Mutations in a minibinder directed at a FeoA-like domain

The site on this ferrous iron transporter FeoA-like domain-containing protein from Bacillota posed a mixed chemical problem. An exposed strand edge offered backbone hydrogen bonds, while the surfaces on either side combined hydrophobic patches with arginines and aspartates. A binder had to cover the nonpolar groups while leaving the charged ones paired or open to water. All structures were computed rather than measured, and each change in binding was a prediction model's judgment of that variant's interface.

Target sequence: MMPLSMLRIANNVTLKEIRASQSIKKALLERGLVTDTKIQVIVSDMDGSYVLLYGNTRLAVDKHLASFILVSPDEGGLAG

Starting design, a 76-residue minibinder: SEEEIREILAYFKAYKAILKGIGVEPDVKILVVRESKNGPEFIILYTDKKGNLYEYEFTEKEMEELLEKLSEELSQ

In the starting model, the binder's first strand ran along the target's edge, with binder Leu31, Val33 and Glu35 making backbone hydrogen bonds to target Ala60, Arg58 and Asn56, respectively. The binder's first helix lay across the target's sheet, and its second and third strands faced the target helix bearing Ser23, Ile24 and Arg31. Each round mutated the running best, initially this design, and mutations were carried forward only when predicted binding improved.

In round 1, the I5L/L31V/E35D variant was predicted to bind the target far worse. Binder Ile5 had rested against target Ile42, Val51 and Leu53, while binder positions 31 and 35 had paired with the target's strand. The variant could not be placed reliably on the target, so there were no new contacts to show which of these conservative changes mattered.

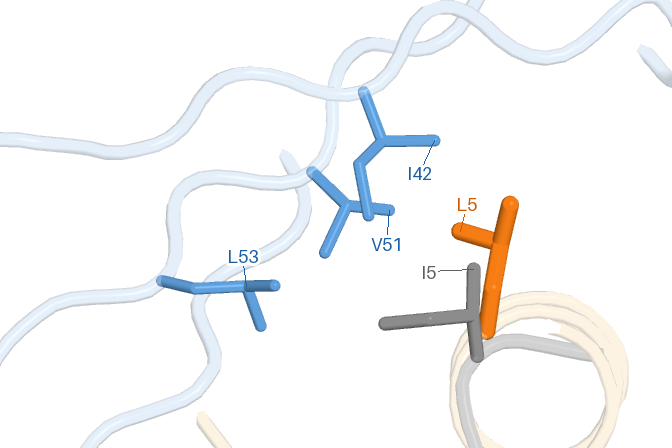
Binder mutation I5L near target Ile42, Val51 and Leu53, with the old side chain gray, the new one orange and target residues blue. In every panel, a dashed line is a polar contact in that particular model; the text counts only contacts that most of the models share.

With F12M, V33A and I43V in round 2, the binder was expected to grip the target less well. Binder Met12 kept the phenylalanine's contacts with target Ala60, Val61 and Asp62 but lost Ser49. Binder Ala33 retained the backbone bond to target Arg58, and position 43 still only grazed target Arg31. Binder Val28 also parted from target Ile24. All three side chains had shrunk, so poorer packing was a plausible cause.

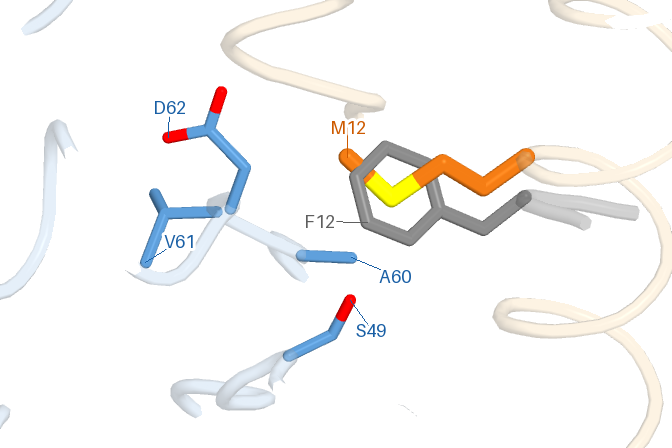
Binder mutation F12M beside target Ser49, Ala60, Val61 and Asp62.

Per the model, I5V, I8T and R34E in round 3 probably boosted affinity for the target. Binder Val5 kept the same hydrophobic partners, and Thr8 hydrogen-bonded to target Arg58, against which isoleucine had simply rested. Binder Glu34 formed a salt bridge with target Arg31 and leaned on Thr57, whereas the original arginine had made little contact. Binder Glu35 gained a salt bridge to target Arg58, although binder Lys16 lost one to target Asp47. Better polar partners for the target's arginines may have explained the gain, and all three mutations were carried forward.

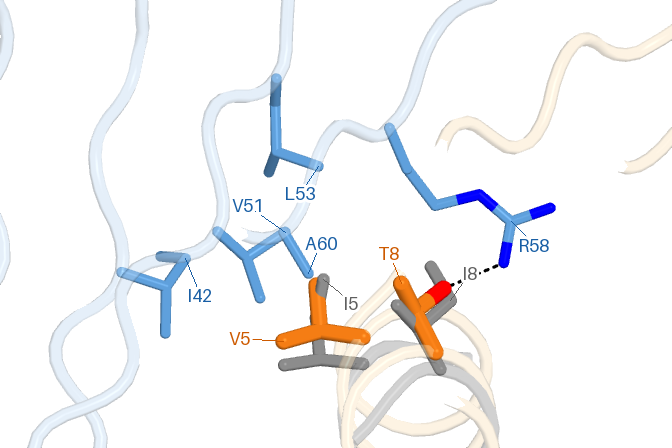
Binder mutations I5V and I8T with target Ile42, Val51, Leu53, Arg58 and Ala60.

In round 4, the modelled complex bearing D27E and L31R was likely far looser than with the running best. Binder Asp27 had only brushed target His64, but Leu31 had sat within the paired strand, opposite target Ala60. A charged side chain there may have been hard to accommodate, though the variant yielded no dependable binding geometry to check this against.

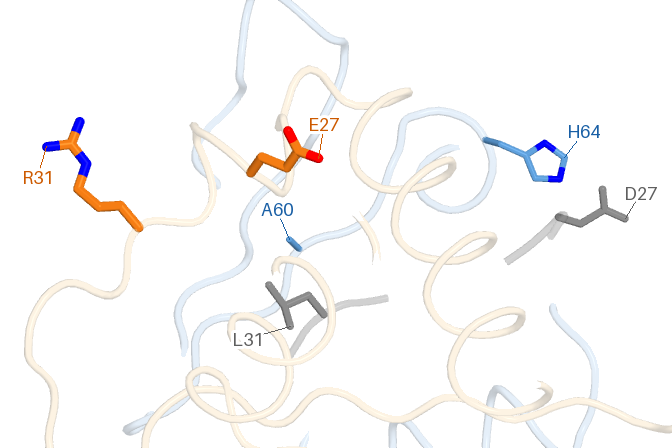
Binder mutations L31R and D27E near target Ala60 and His64, with the variant laid onto the earlier design's pose.

The E4D/L31F variant of round 5 was predicted to bind about as well as the running best. Binder Asp4 stayed against target Arg58 and formed a salt bridge with it, Phe31 preserved the backbone bond to target Ala60, and binder Lys16 regained its bridge to target Asp47. Position 31 evidently had room for a larger hydrophobic side chain.

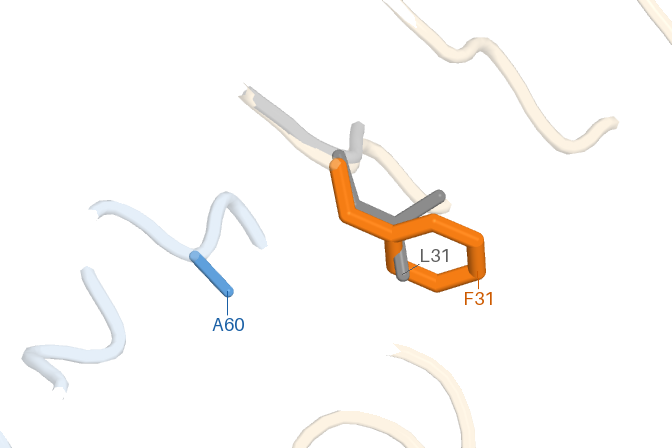
Binder mutation L31F opposite target Ala60.

With K29I and I30A in round 6, the binder was computed to grip the target better. Binder Ile29 traded the lysine's salt bridge with target Asp62 for packing against that residue. Binder Ala30 largely gave up the isoleucine's contacts with target Leu28, Leu59, Val61 and Leu65, and binder Val32 lost target Leu59. Nearby, however, binder Asp27 gained a hydrogen bond to target His64, and binder Val28 met target Leu65. Less bulk at position 30 may have let this end of the strand settle more favorably. Both mutations were kept.

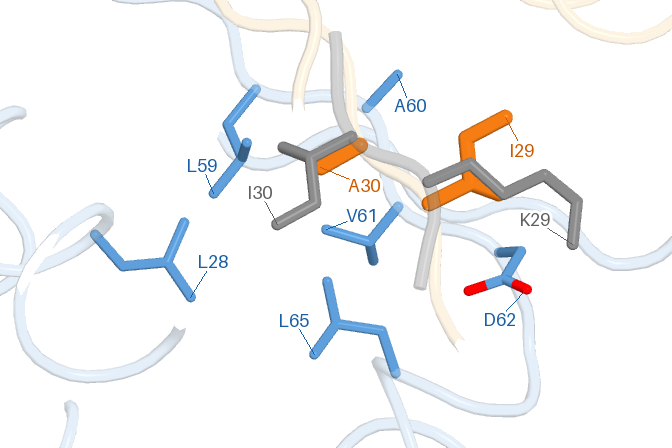
Binder mutations I30A and K29I among target Leu28, Leu59, Val61, Asp62 and Leu65.

According to the model, L53R and E57K in round 7 probably did not alter affinity. In the binder's third strand, Arg53 kept the leucine's contacts with target Ser23 and Ile24 and extended to Ala27. Binder Lys57 put a positive charge near target Arg31, where the glutamate had made a salt bridge. The effects may have cancelled, or both may have been small.

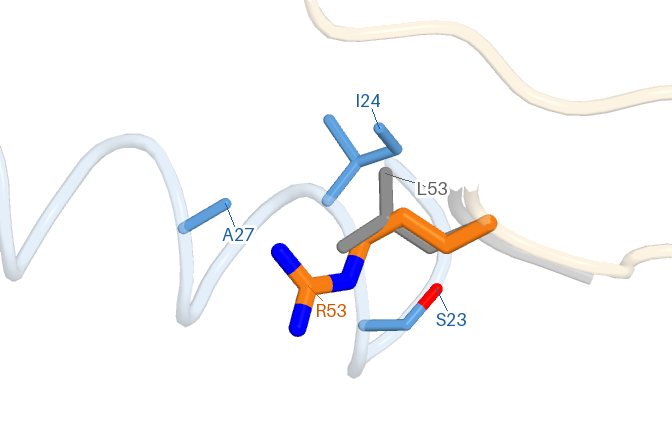
Binder mutation L53R beside target Ser23, Ile24 and Ala27.

In round 8, the predicted complex bearing G51H and L53F was likely tighter than with the running best. Binder Phe53 covered target Ala27 as well as Ser23 and Ile24, and binder Ile29 gained a backbone hydrogen bond to target Asp62. Binder His51 made no lasting contact, where glycine had skimmed target Ser23. A broad nonpolar ring against the target helix seemed the likelier cause, although the mutations were not separated. Both entered the running best.

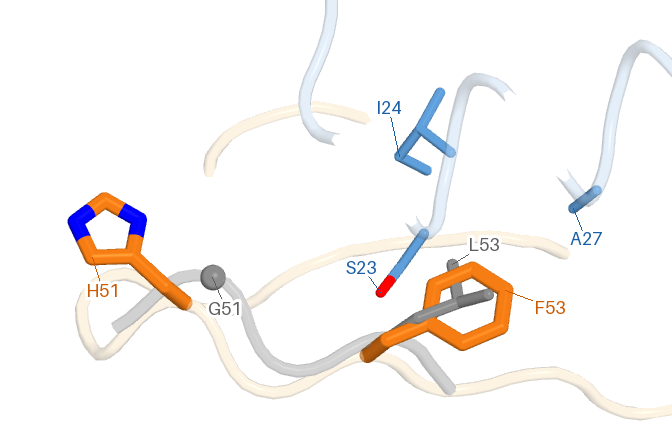
Binder mutations L53F and G51H with target Ser23, Ile24 and Ala27.

The P26I/N38E variant of round 9 was expected to bind the target about equally well. Both positions lay in binder loops and had no consistent contact with the target before or after mutation. A new contact between binder Leu45 and target Leu28 brought no evident benefit.

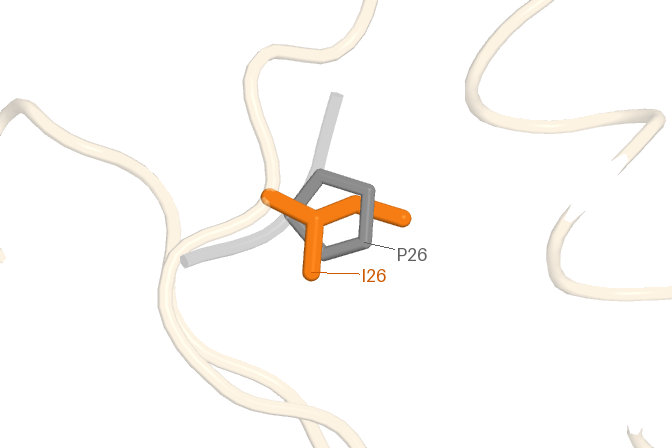
Binder mutation P26I, with no target residue close enough to be drawn.

With I29N and F53I in round 10, the binder's predicted grip weakened. Binder Asn29 kept the backbone hydrogen bonds to target Asp62 but lost the isoleucine's packing there. Binder Ile53 touched target Ser23 and Ile24 without reaching Ala27, and binder Glu55 came near the like-charged target Glu30. Lost packing at either mutated position could have contributed.

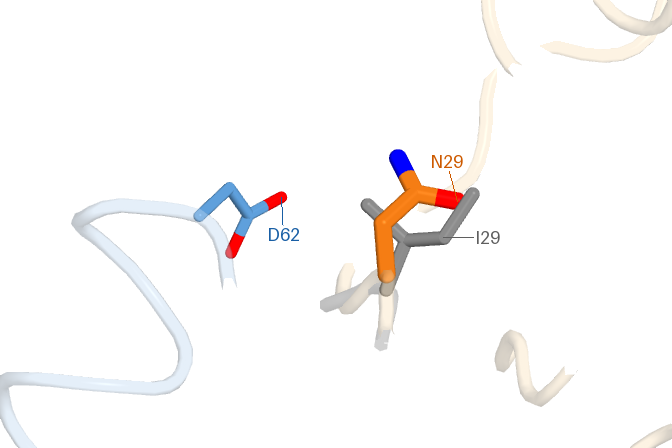
Binder mutation I29N next to target Asp62.

Per the model, V28E, T47V and E57K in round 11 probably left affinity unchanged. Binder Glu28 kept target Ile24 and Leu65 but exchanged His64 and Phe68 for Ala20 and Ser21, hydrogen-bonding to the serine's side chain and backbone. Binder Val47 lay on target Ile24 as threonine had, and Lys57 again replaced the bridge to target Arg31 with a like charge. Binder Lys16 lost its bonds to target Asp47 and Ser49, and Ile29 its backbone pairing with target Asp62, perhaps offsetting the new bonds.

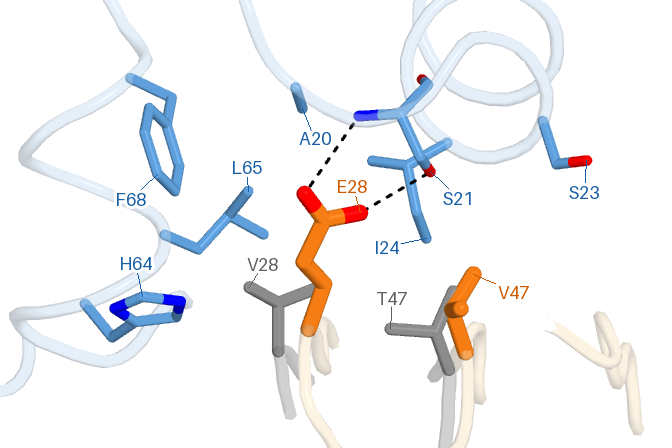
Binder mutations V28E and T47V near target Ala20, Ser21, Ile24, His64, Leu65 and Phe68.

In round 12, the computed complex bearing K13N, D27S and A30I was likely looser than with the running best. The restored binder Ile30 pressed against target Ile24, Leu28, Leu59, Val61 and Leu65. Yet binder Ser27 lost the backbone hydrogen bond to target His64, and binder Val28 lost target His64 and Phe68. Binder position 13, previously out of contact, only grazed target Asp47. This fitted the idea that bulk at position 30 displaced its neighbors, though D27S could also have been responsible.

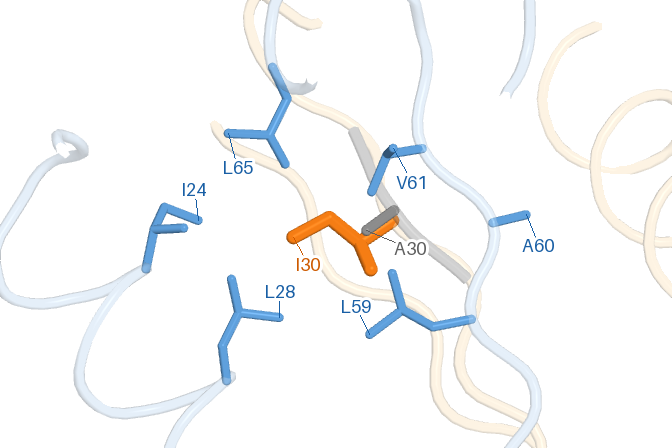
Binder mutation A30I among target Ile24, Leu28, Leu59, Val61 and Leu65.

The V28E/T47V variant of round 13 was predicted to bind about as well as the running best. Binder Glu28 again left target His64 and Phe68 for Ala20 and Ser21, binder Val47 stayed on target Ile24, and binder Lys16 lost its polar contacts. Since this variant differed from that of round 11 only in keeping binder Glu57, that residue's salt bridge to target Arg31 appeared to contribute little.

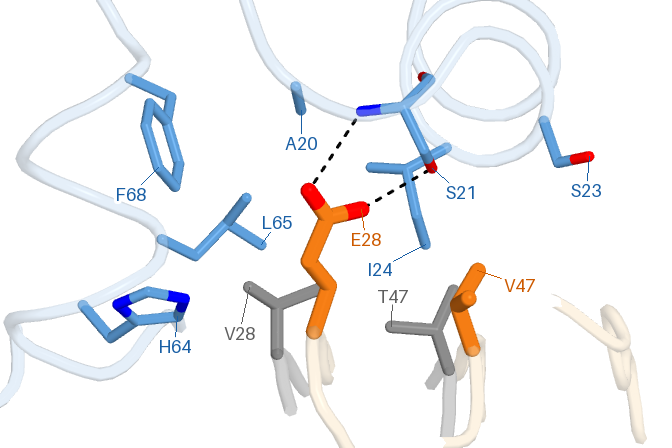
Binder mutations V28E and T47V with target Ala20, Ser21, Ile24, His64, Leu65 and Phe68.

With L9A and V28E in round 14, the modelled grip stayed about the same. Binder Leu9 had rested on target Ser44 and Val51, which alanine scarcely reached, and binder Glu28 made the same exchange of partners as before. Because V28E had already appeared in neutral variants, a large side chain at position 9 seemed dispensable.

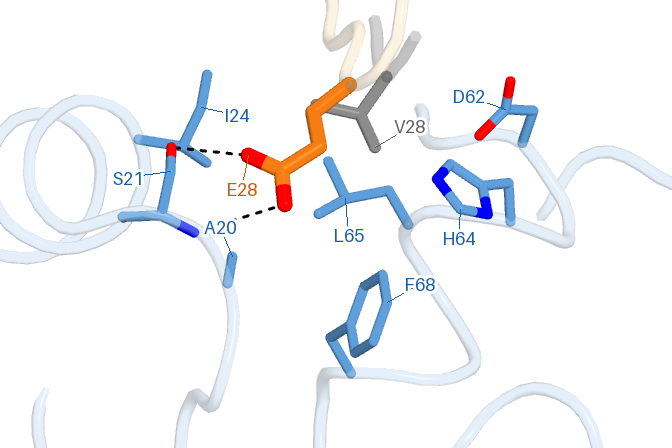
Binder mutation V28E near target Ala20, Ser21, Ile24, His64, Leu65 and Phe68.

By the model's estimate, V5I and E35P in round 15 probably did not change affinity. Binder Ile5 met target Ile42, Val51 and Leu53 just as valine had, hinting that I5V had not driven the gain in round 3. Binder Pro35, which has no backbone amide hydrogen, rested against target Asn56 without the former hydrogen bond and gave up the salt bridge to target Arg58. This end of the strand appeared tolerant of such losses.

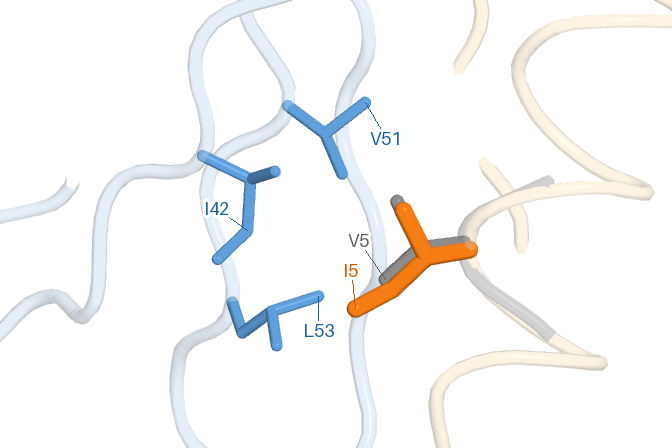
Binder mutation V5I beside target Ile42, Val51 and Leu53.

In round 16, the complex bearing L9K, I29V and E57M was predicted to be looser than with the running best. Binder Lys9 still lay on target Ser44 and Val51, but brought a charge to a partly nonpolar patch. Binder Val29 kept the backbone bonds to target Asp62 without the packing, and Met57 gave up the bridge to target Arg31. The parallel with Asn29 pointed toward position 29, without excluding the other mutations.

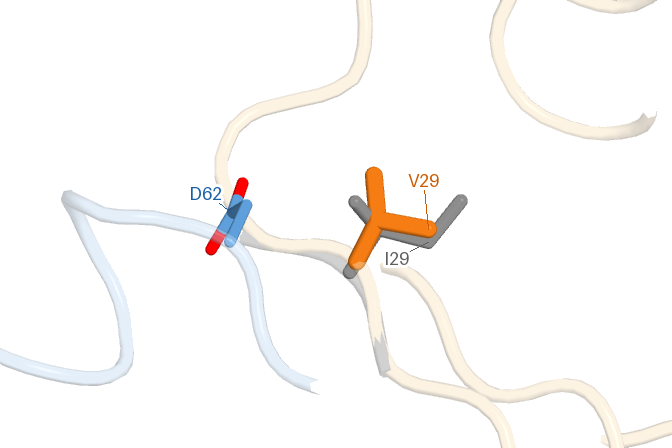
Binder mutation I29V next to target Asp62.

The D27N/E35D variant of round 17 was computed to bind about as well as the running best. Binder Asn27 kept the backbone hydrogen bond to target His64 and added another bond to it. Binder Asp35 preserved both the pairing with target Asn56 and the bridge to Arg58. This suggested that I5L or L31V, more than E35D, lay behind the result of round 1.

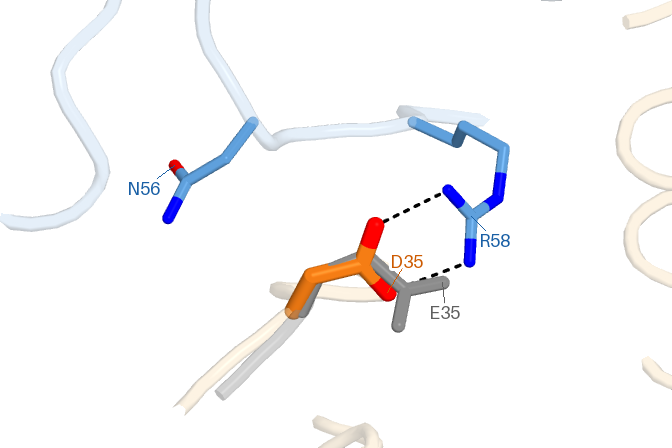
Binder mutation E35D with target Asn56 and Arg58.

With V28E and E41L in round 18, the binder was expected to grip the target much as before. Binder Glu28 once more gained hydrogen bonds to target Ser21 while leaving His64 and Phe68, and binder Lys16 and Asp27 lost their bonds to the target, apparently an even trade. Position 41, in the binder's second strand, made no sustained contact as either residue.

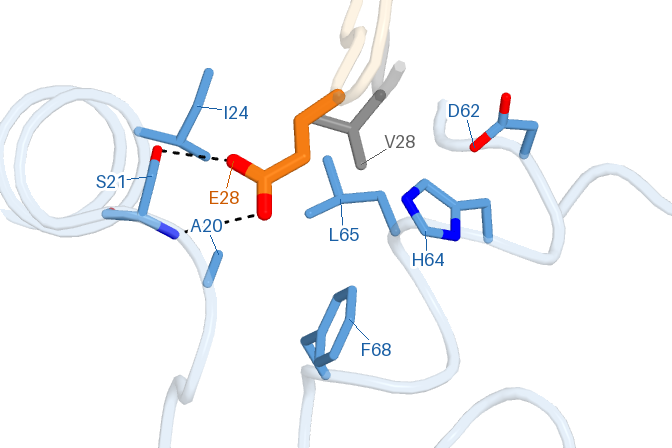
Binder mutation V28E among target Ala20, Ser21, Ile24, His64, Leu65 and Phe68.

Per the model, F53V and E57D in round 19 probably lowered affinity. Binder Val53 kept only target Ser23, losing Ile24 and Ala27, and the shorter binder Asp57 hardly reached target Arg31. Binder Leu45 also lost target Ala27, while binder Glu55 approached target Glu30. Since the Glu57 bridge had seemed expendable, reduced coverage of the target helix was the likelier explanation.

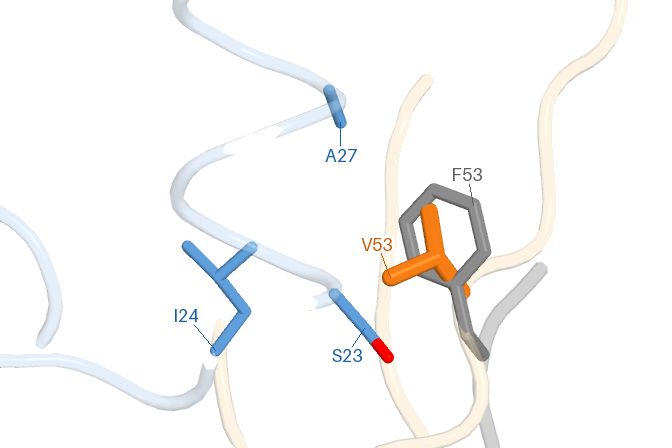
Binder mutation F53V beside target Ser23, Ile24 and Ala27.

The best design overall was that of round 8, carrying I5V, I8T, K29I, I30A, R34E, G51H and L53F. It was predicted to bind far better than the starting design, and its interface was modelled with confidence.

Final design: SEEEVRETLAYFKAYKAILKGIGVEPDVIALVVEESKNGPEFIILYTDKKHNFYEYEFTEKEMEELLEKLSEELSQ

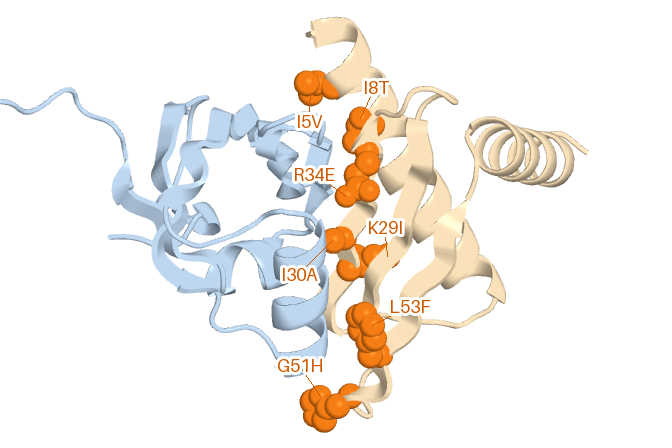
The whole final complex, with the target pale blue, the binder pale orange and side chains that differ from the start as orange spheres.

Taken together, the predictions favored a binder strand paired with the target's edge, with binder positions 29, 31 and 33 bonded to the backbone of target Asp62, Ala60 and Arg58. Side-chain preferences were inferences, since mutations came in groups. The favored strand had isoleucine at 29 for packing, a small alanine at 30, and leucine or phenylalanine at 31. On one flank, the binder's helix supplied valine or isoleucine at 5 for the hydrophobic patch around target Val51, and Phe12 over target Ala60 and Val61. Binder Thr8 and nearby acidic residues partnered target Arg58, and an acid at 34 accompanied the same gain as Thr8. On the other flank, an aromatic binder Phe53 covered target Ser23, Ile24 and Ala27.

Binder positions 9, 28, 35, 47 and 57 each tolerated some substitution, and extra hydrogen bonds or salt bridges did not reliably improve predicted binding. The predictions disfavored variants with smaller side chains at binder positions 12, 29 or 53 or renewed bulk at 30, and most strongly those that included valine or arginine at 31, in the middle of the paired strand.